# Edits to an antibody Fv against a Nocardia cold-shock protein

The target was a cold-shock protein from Nocardia.

Target sequence: MPGWQRGQVAWFNAEKGFGYLTSATGDAVFVDYRTIDMPGYKTLSPGQAVVFTLTHTSGGPEATQVLPFPRTGDEL

Starting Fv: VH: QVQLVQSGAEVKKPGASVKVSCKAFGYTFKYLAIHWVRQAPGQGLEWVGWILGLDGSTRYAQKFQGRVTMTRDTSISTAYMELSRLRSDDTAVYYCARYNIDDYGNFSAYWGQGTMVTVSS VL: DIQMTQSPSSVSASVGDRVTIACQASQEIDDYLNWYQQRPGKAPQLLIYKASSLESGVPSRFSGSGSGTDFTLTINSLQPEDFATYYCQQLGDTGFTFGGGTKLEIK

Folding the sequences together gives this model.
């Protein structure tokens, strides 16, 4: 089974297309825009709730797929 | 081999502060959070908070807000927990721990040996 | 912070018995719940993660169930090494609070 887990966006640089998530246990997870599963321009906002999968690399944990969860901000 | 090694026991008077250290071995320190958990004699486990080595970000249990400060020194793979304005009910063993969630969502936990902090007159 | 209510606070049982321990969360936590075993003088050890998944090396007589707010740890056919204190822990967004513990004693 894929290892989906909850997290929050720590920061994301929309111009450069990368950032970090904070996992449920406080870990830093690298996120690249190409892994963000959303329509349109791929971007995230600090504090945004997400669910994600990851892989562990020599450079630390990296997200392999990121979904906004729930759809926060869009309703405001 | 993952190992967390904590500083030695402390005896403090009420009103003082204590700073406990936790040195990490066997993994890359900065990417995984270090959690602090305490246990008073004969009592249950109590989560204090966590600190992330990467940027020093923290989250504290509400009970400890305003009295706990967590810091780290990534150059020596060490996390610190400082508790101020100590009182007798802060007497406890303080553990550091790390949690890991792997690629498949499997969870693992590693604990330090614990640091006894005694607060007495 | 999410409060975890664990029951019973203690239970007396014999080798071979089946024991059930419950935890209730004050808010919805999906399946983000761990169970730990703690022997006297030792740090806690993870038994069950994500409510029902057995940690590697944990005997199959241990099982966990539940989601949402109500969770159960079951030990089938108690062994002498199972007499310890058990804790649940939630891993929600607000904190990592523990239940009050259940001390399992030999009858």

All structures and binding outcomes described here were predicted by computation, and none was measured.

1. With H:I101->E engineered into CDR-H3, the target was predicted to find the Fv an essentially unchanged partner. (H: and L: mark the binder's heavy and light chains, each numbered sequentially; residues without a prefix are the target's.) H:I101 had rested against target Q5 and T25, and the glutamate kept only the contact with Q5. Trading a branched hydrocarbon for a charged group, and giving up T25 at this position, apparently cost little. The starting design remained the incumbent.

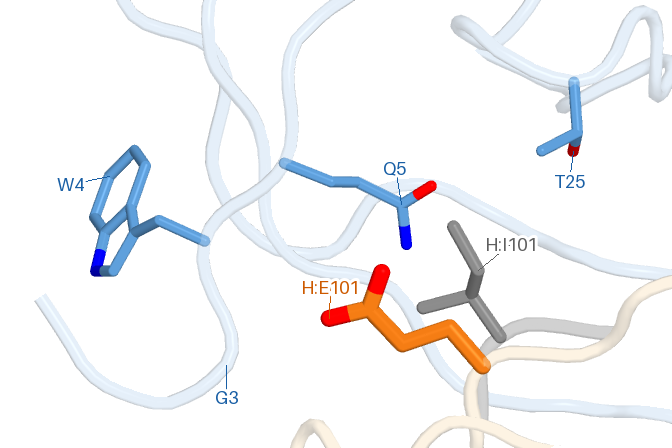
H:I101->E beside target G3, W4, Q5 and T25, with the old side chain in gray, the new one in orange and the target's residues in blue. Throughout, dashed lines are the polar contacts of just the one model drawn; only those that persist from model to model count as bonds in the text.

2. When H:R59->S was introduced in CDR-H2, the computed verdict for binding was no real change. Neither the long, positive arginine nor the small serine held a lasting contact with the target, which probably explains why so different a side chain was tolerated. Elsewhere, H:I101 lost its contact with target T25, again without evident cost. The edit was not kept.

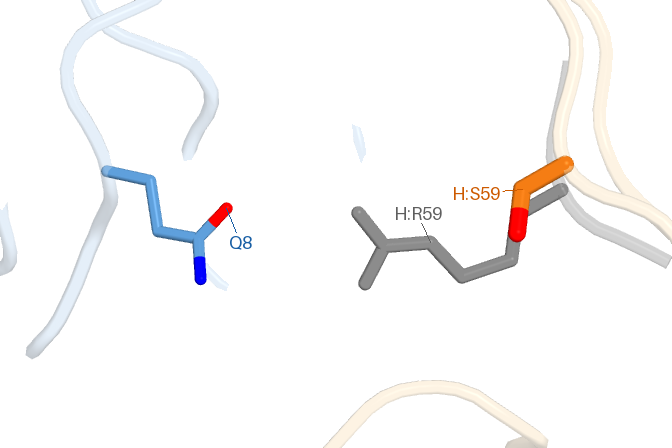
H:R59->S, shown with target Q8.

3. Edited by L:D30->E in CDR-L1, the Fv was expected to bind about as strongly as the incumbent. The aspartate had formed a salt bridge with R6, on a strand of the target, and the glutamate formed the same bridge. H:Y104 also came to lie against target M1. The flexible arginine seemed able to pair with an acid of either length, and the incumbent kept its aspartate.

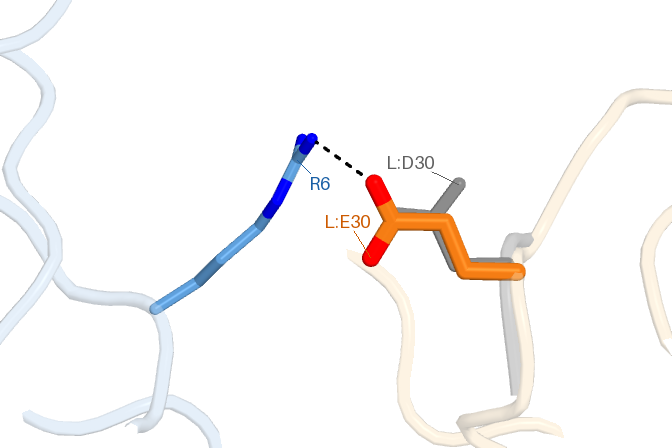
L:D30->E, shown with target R6.

4. H:L52->W, in CDR-H2, made the Fv neither a tighter nor a looser partner in the prediction. The leucine had packed against target D27 and A28. Tryptophan kept both, reached A10 and made a hydrogen bond to the backbone of G26. Around it, H:R98 gained a salt bridge with D27, H:Y31 met Y20 and H:I101 met A24, but H:W50 lost its hold on T22 and G26. The larger ring may have won its contacts at the expense of the neighbouring tryptophan, leaving no net benefit. The incumbent stood.

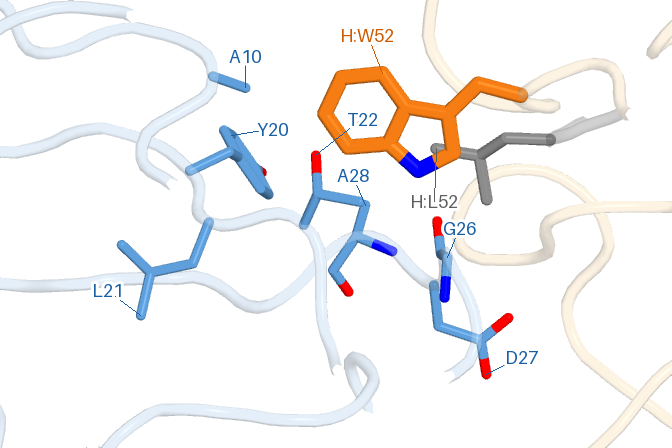
H:L52->W among target A10, Y20, T22, G26, D27 and A28.

5. For H:Y104->F, in CDR-H3, the predicted verdict was no appreciable change in binding. The tyrosine had only grazed M1 and G3 at the target's N-terminus. Phenylalanine, which lacks the hydroxyl, settled against M1, while L:F96 lost contact with A24. The hydroxyl appeared dispensable, and closer packing on a probably mobile chain end seemed to be worth little. The edit was set aside.

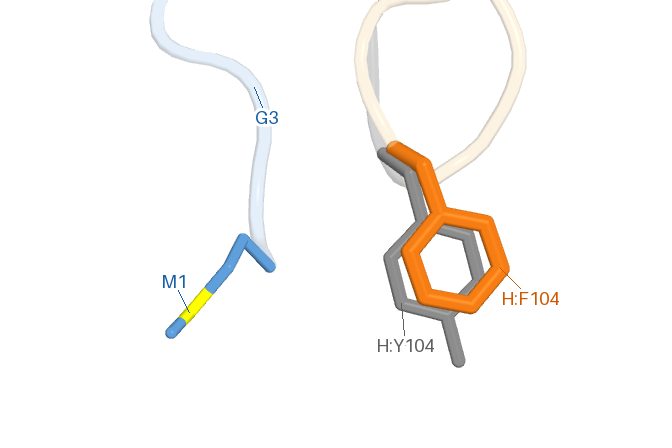
H:Y104->F, shown with target M1 and G3.

6. Once edited by H:Y99->L in CDR-H3, the Fv was predicted to bind the target more strongly. The tyrosine had leaned on target T25, a loop residue, whereas the leucine engaged T25 through a backbone hydrogen bond. H:L32 also gained contact with P61, although L:Y32 lost its hydrogen bond to the backbone of R6 and L:F96 came away from A24. A leucine side chain cannot form hydrogen bonds, so its effect was presumably indirect: less bulk may have let the main chain sit better against the T25 loop. This variant became the incumbent, and H:L99 was carried forward.

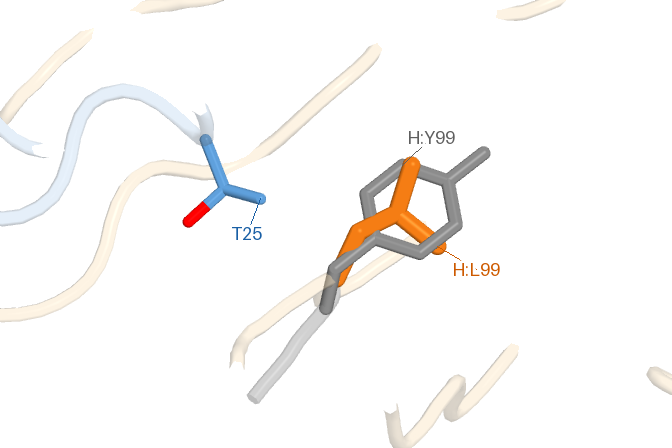
H:Y99->L, shown with target T25.

7. With H:F107->L built into CDR-H3, the target was expected to find the Fv much the same partner. The phenylalanine had packed against target T25, which the shorter leucine only brushed. H:L99 exchanged its backbone hydrogen bond to T25 for packing, and H:L32 left P61, while L:Y32 regained the bond to the R6 backbone and touched A24. An aromatic ring did not seem essential here when another sizeable hydrophobic group replaced it. H:F107 was retained.

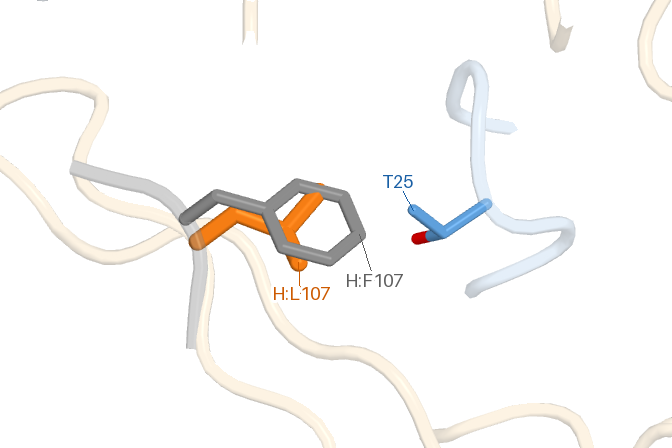
H:F107->L, shown with target T25.

8. Introducing L:I29->V in CDR-L1 left computed binding about where it was. Neither residue was in sustained contact with the target, and the edit removed only a methylene's worth of bulk while preserving a branched, hydrophobic shape. L:Y32 picked up the R6 backbone bond and contact with A24, and H:L32 lost P61, but these shifts brought no net advantage. The incumbent was unchanged.

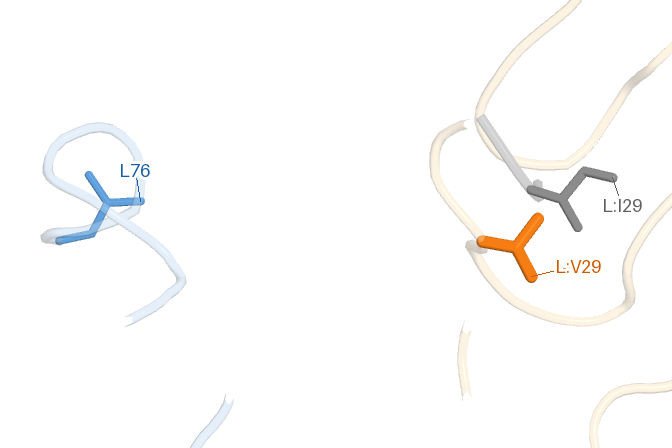
L:I29->V, shown with target L76.

9. Carrying H:T28->Y in CDR-H1, the Fv was modelled as binding about as strongly as before. The threonine had skimmed target S58, and the much larger tyrosine still only skimmed T57, S58 and G60. Elsewhere, H:R98 paired with D27, L:Y32 bonded to the R6 backbone, H:L32 lost P61, and H:L99 packed against T25 in place of its hydrogen bond. The position seemed to lie on the rim of the site, where a ring found no surface to bury itself against. The edit was not carried forward.

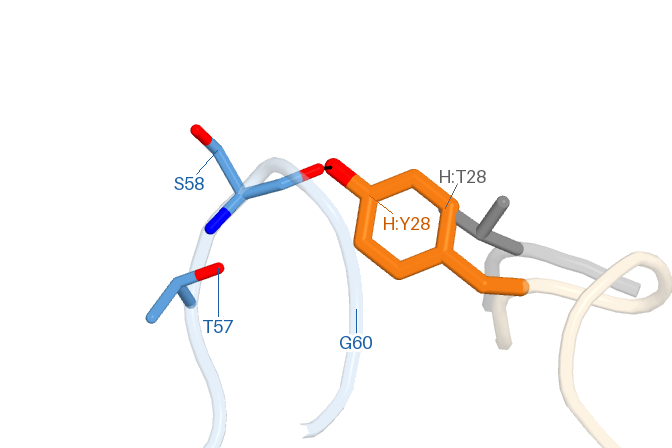
H:T28->Y, shown with target T57, S58 and G60.

10. When H:F107->T was engineered into CDR-H3, the Fv became a looser partner in the prediction. Phenylalanine had lain against target T25, but threonine kept no stable contact with the target. H:L99 switched from hydrogen bonding with T25 to packing against it, and new hydrogen bonds from the H:I101 backbone to H56 and from L:Y32 to the R6 backbone did not compensate. Leucine had been tolerated here with little T25 contact and the same switch at H:L99, so those changes alone were an unlikely cause. More plausibly, the position needed hydrophobic bulk to support the surrounding loop, which a small, polar threonine could not supply. The incumbent stayed.

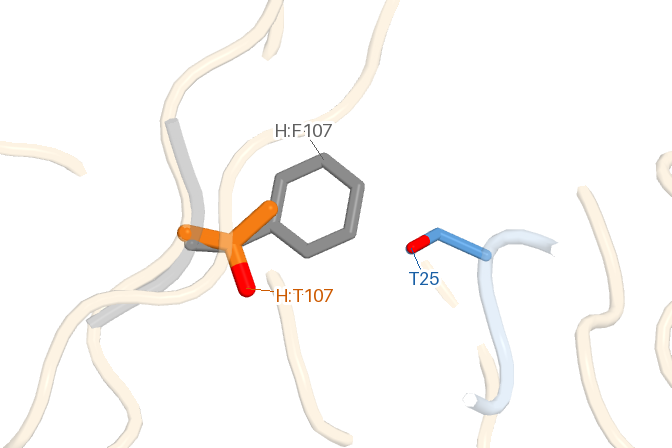
H:F107->T, shown with target T25.

11. With H:Y31->N introduced in CDR-H1, the computed verdict for binding was impairment. The tyrosine had stretched across target G59, G60 and P61, with a hydrogen bond to the backbone of G59 and a main-chain hydrogen bond with A28. Asparagine preserved the main-chain bond and the P61 contact, and bonded its side chain to the A28 backbone, but it lost G59 and G60. H:L32 also left P61 and H:W50 left T22, against gains by H:L99 at T25 and by L:Y32 at R6 and A24. Glycines leave their backbone exposed as a good seat for a flat ring, and uncovering that surface probably outweighed the new polar contact. H:Y31 was retained.

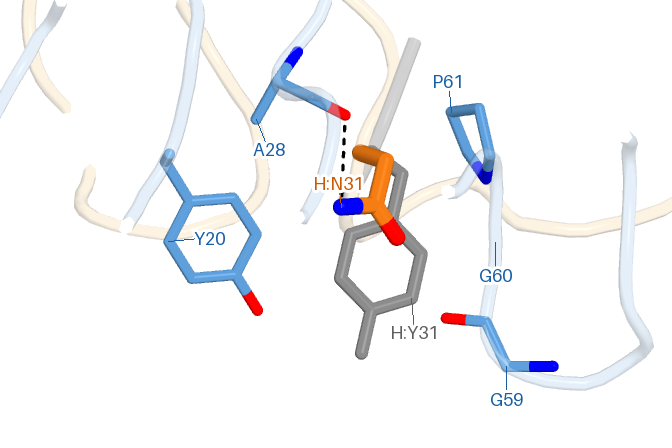
H:Y31->N among target Y20, A28, G59, G60 and P61.

12. Edited by H:Y104->F, this time with H:L99 in place, the Fv was expected to bind about as strongly as the incumbent. The tyrosine had made glancing contact with target M1 and G3, and the phenylalanine did so with G3 alone. Nothing else in the interface changed appreciably. Together with trial 5, this suggested that the hydroxyl at this CDR-H3 position mattered little in either background. The edit was again left out.

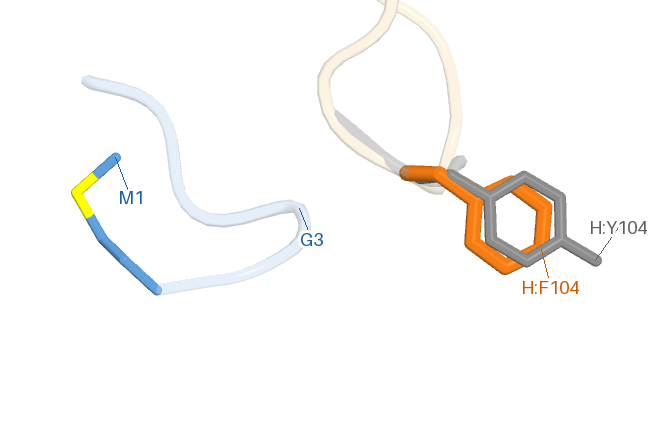
H:Y104->F, shown with target M1 and G3.

13. With H:G105->N placed in CDR-H3, the target was predicted to find the Fv an equivalent partner. The glycine had scarcely reached target G3. Asparagine packed against G3 and made a hydrogen bond to the backbone of W4, while the adjacent H:Y104 closed on M1. An exposed amide must give up bonds to water to make such a contact, which may be why the closer fit at the N-terminus brought no benefit. The incumbent kept its glycine.

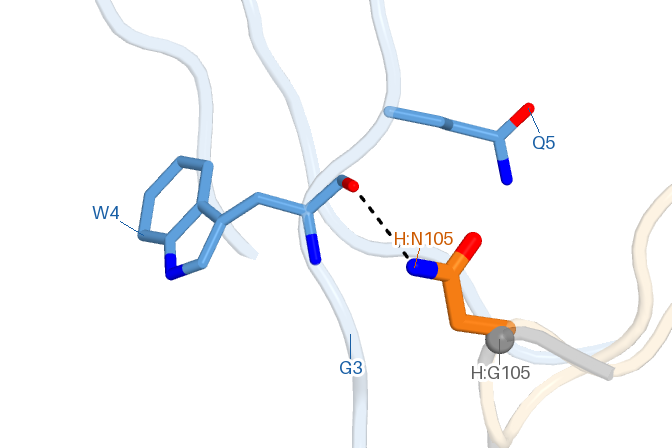
H:G105->N, shown with target G3, W4 and Q5.

14. When H:L32->Y was introduced in CDR-H1, the predicted verdict for binding was improvement. The leucine had touched target D27 and P61. Tyrosine kept both and extended to H56, with which it packed and formed a hydrogen bond. The H:I101 backbone also bonded to H56, H:L99 added packing against T25, and L:Y32 recovered its bond to the R6 backbone. The longer aromatic side chain probably filled space that leucine had left open, and offered the histidine both a ring and a polar tip. This variant, carrying H:Y32 and H:L99, became the incumbent.

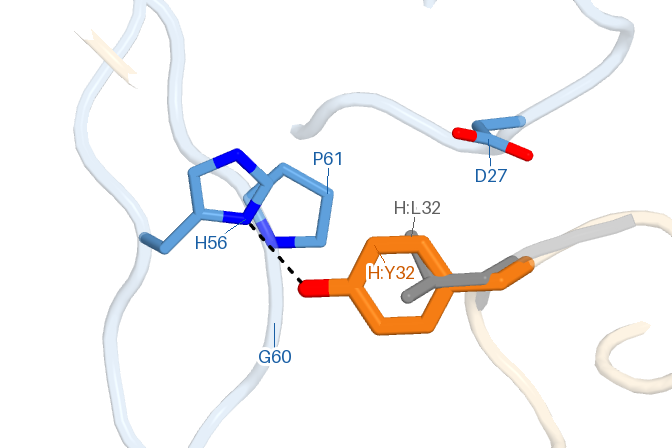
H:L32->Y among target D27, H56, G60 and P61.

15. Edited by L:F96->V in CDR-L3, the Fv was computed to bind more strongly. The phenylalanine had pressed against target T25, whereas valine only grazed A24. The gains lay elsewhere: H:H35 packed against T25, H:N100 made a hydrogen bond to H56, and the L:E28 backbone bonded to R6. The bonds from H:I101 to H56 and from L:Y32 to R6 were lost. Valine's own contacts did not explain the result, though removing a bulky ring beside T25 may have let the target seat itself better across both chains. The edit was kept in the new incumbent.

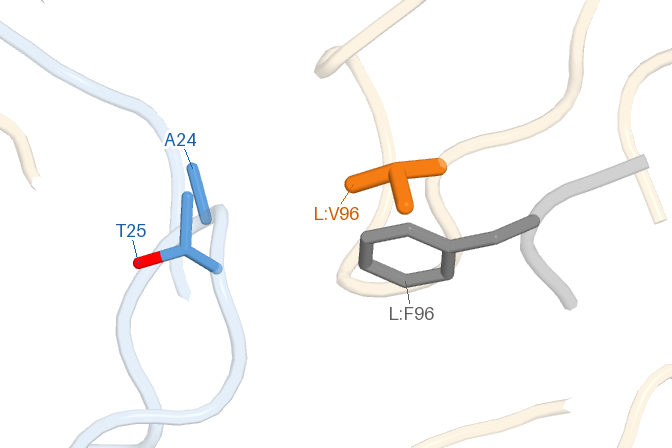
L:F96->V, shown with target A24 and T25.

The best design overall combined H:Y99->L, H:L32->Y and L:F96->V. It ranked far above the starting Fv in predicted binding, and its interface was modelled with confidence.

Final Fv: VH: QVQLVQSGAEVKKPGASVKVSCKAFGYTFKYYAIHWVRQAPGQGLEWVGWILGLDGSTRYAQKFQGRVTMTRDTSISTAYMELSRLRSDDTAVYYCARLNIDDYGNFSAYWGQGTMVTVSS VL: DIQMTQSPSSVSASVGDRVTIACQASQEIDDYLNWYQQRPGKAPQLLIYKASSLESGVPSRFSGSGSGTDFTLTINSLQPEDFATYYCQQLGDTGVTFGGGTKLEIK

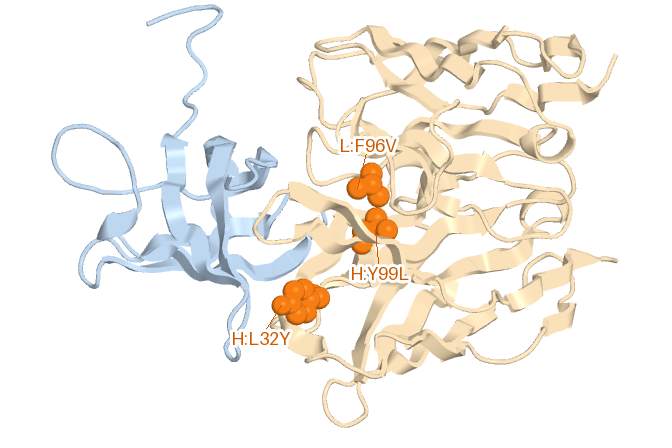
The whole final complex, with the target in pale blue, the binder in pale orange and the side chains that differ from the start as orange spheres.

The predictions favored a binder that enclosed the target's T25 loop without crowding it. In the final model, H:H35, H:L99 and H:I101 surrounded T25, while H:A33, H:W50 and H:L52 covered the stretch from G26 to A28. Smaller aliphatic side chains were preferred to aromatic ones at two positions beside this loop, with leucine at H:99 and valine at L:96. That preference did not extend to H:107, where leucine merely matched phenylalanine and a sizeable hydrophobic residue appeared necessary.

Along target H56 to P61, the predictions favored tyrosines in CDR-H1, with H:Y31 lying over G59, G60 and P61, and H:Y32 spanning D27, H56 and P61. The hydrogen bond from H:Y32 to H56 was not evident in the final model, so its packing looked the more dependable feature. H:N100 and H:D103 supplied polar partners for H56, and on the light chain the acidic L:E28 and L:D30 paired with R6 while L:Y32 lay along W4 to R6. Of these supporting positions only L:30 was varied, and either acid served.

The edits to avoid, by these predictions, were small polar replacements for the rings at H:31 and H:107. Extra bulk at H:28 or H:52 and extra contact with the target's N-terminus brought no predicted gain. What the models favored was room for T25 between the two chains, hydrophobic support within CDR-H3, and aromatic cover for H56 and the neighbouring glycine-rich loop.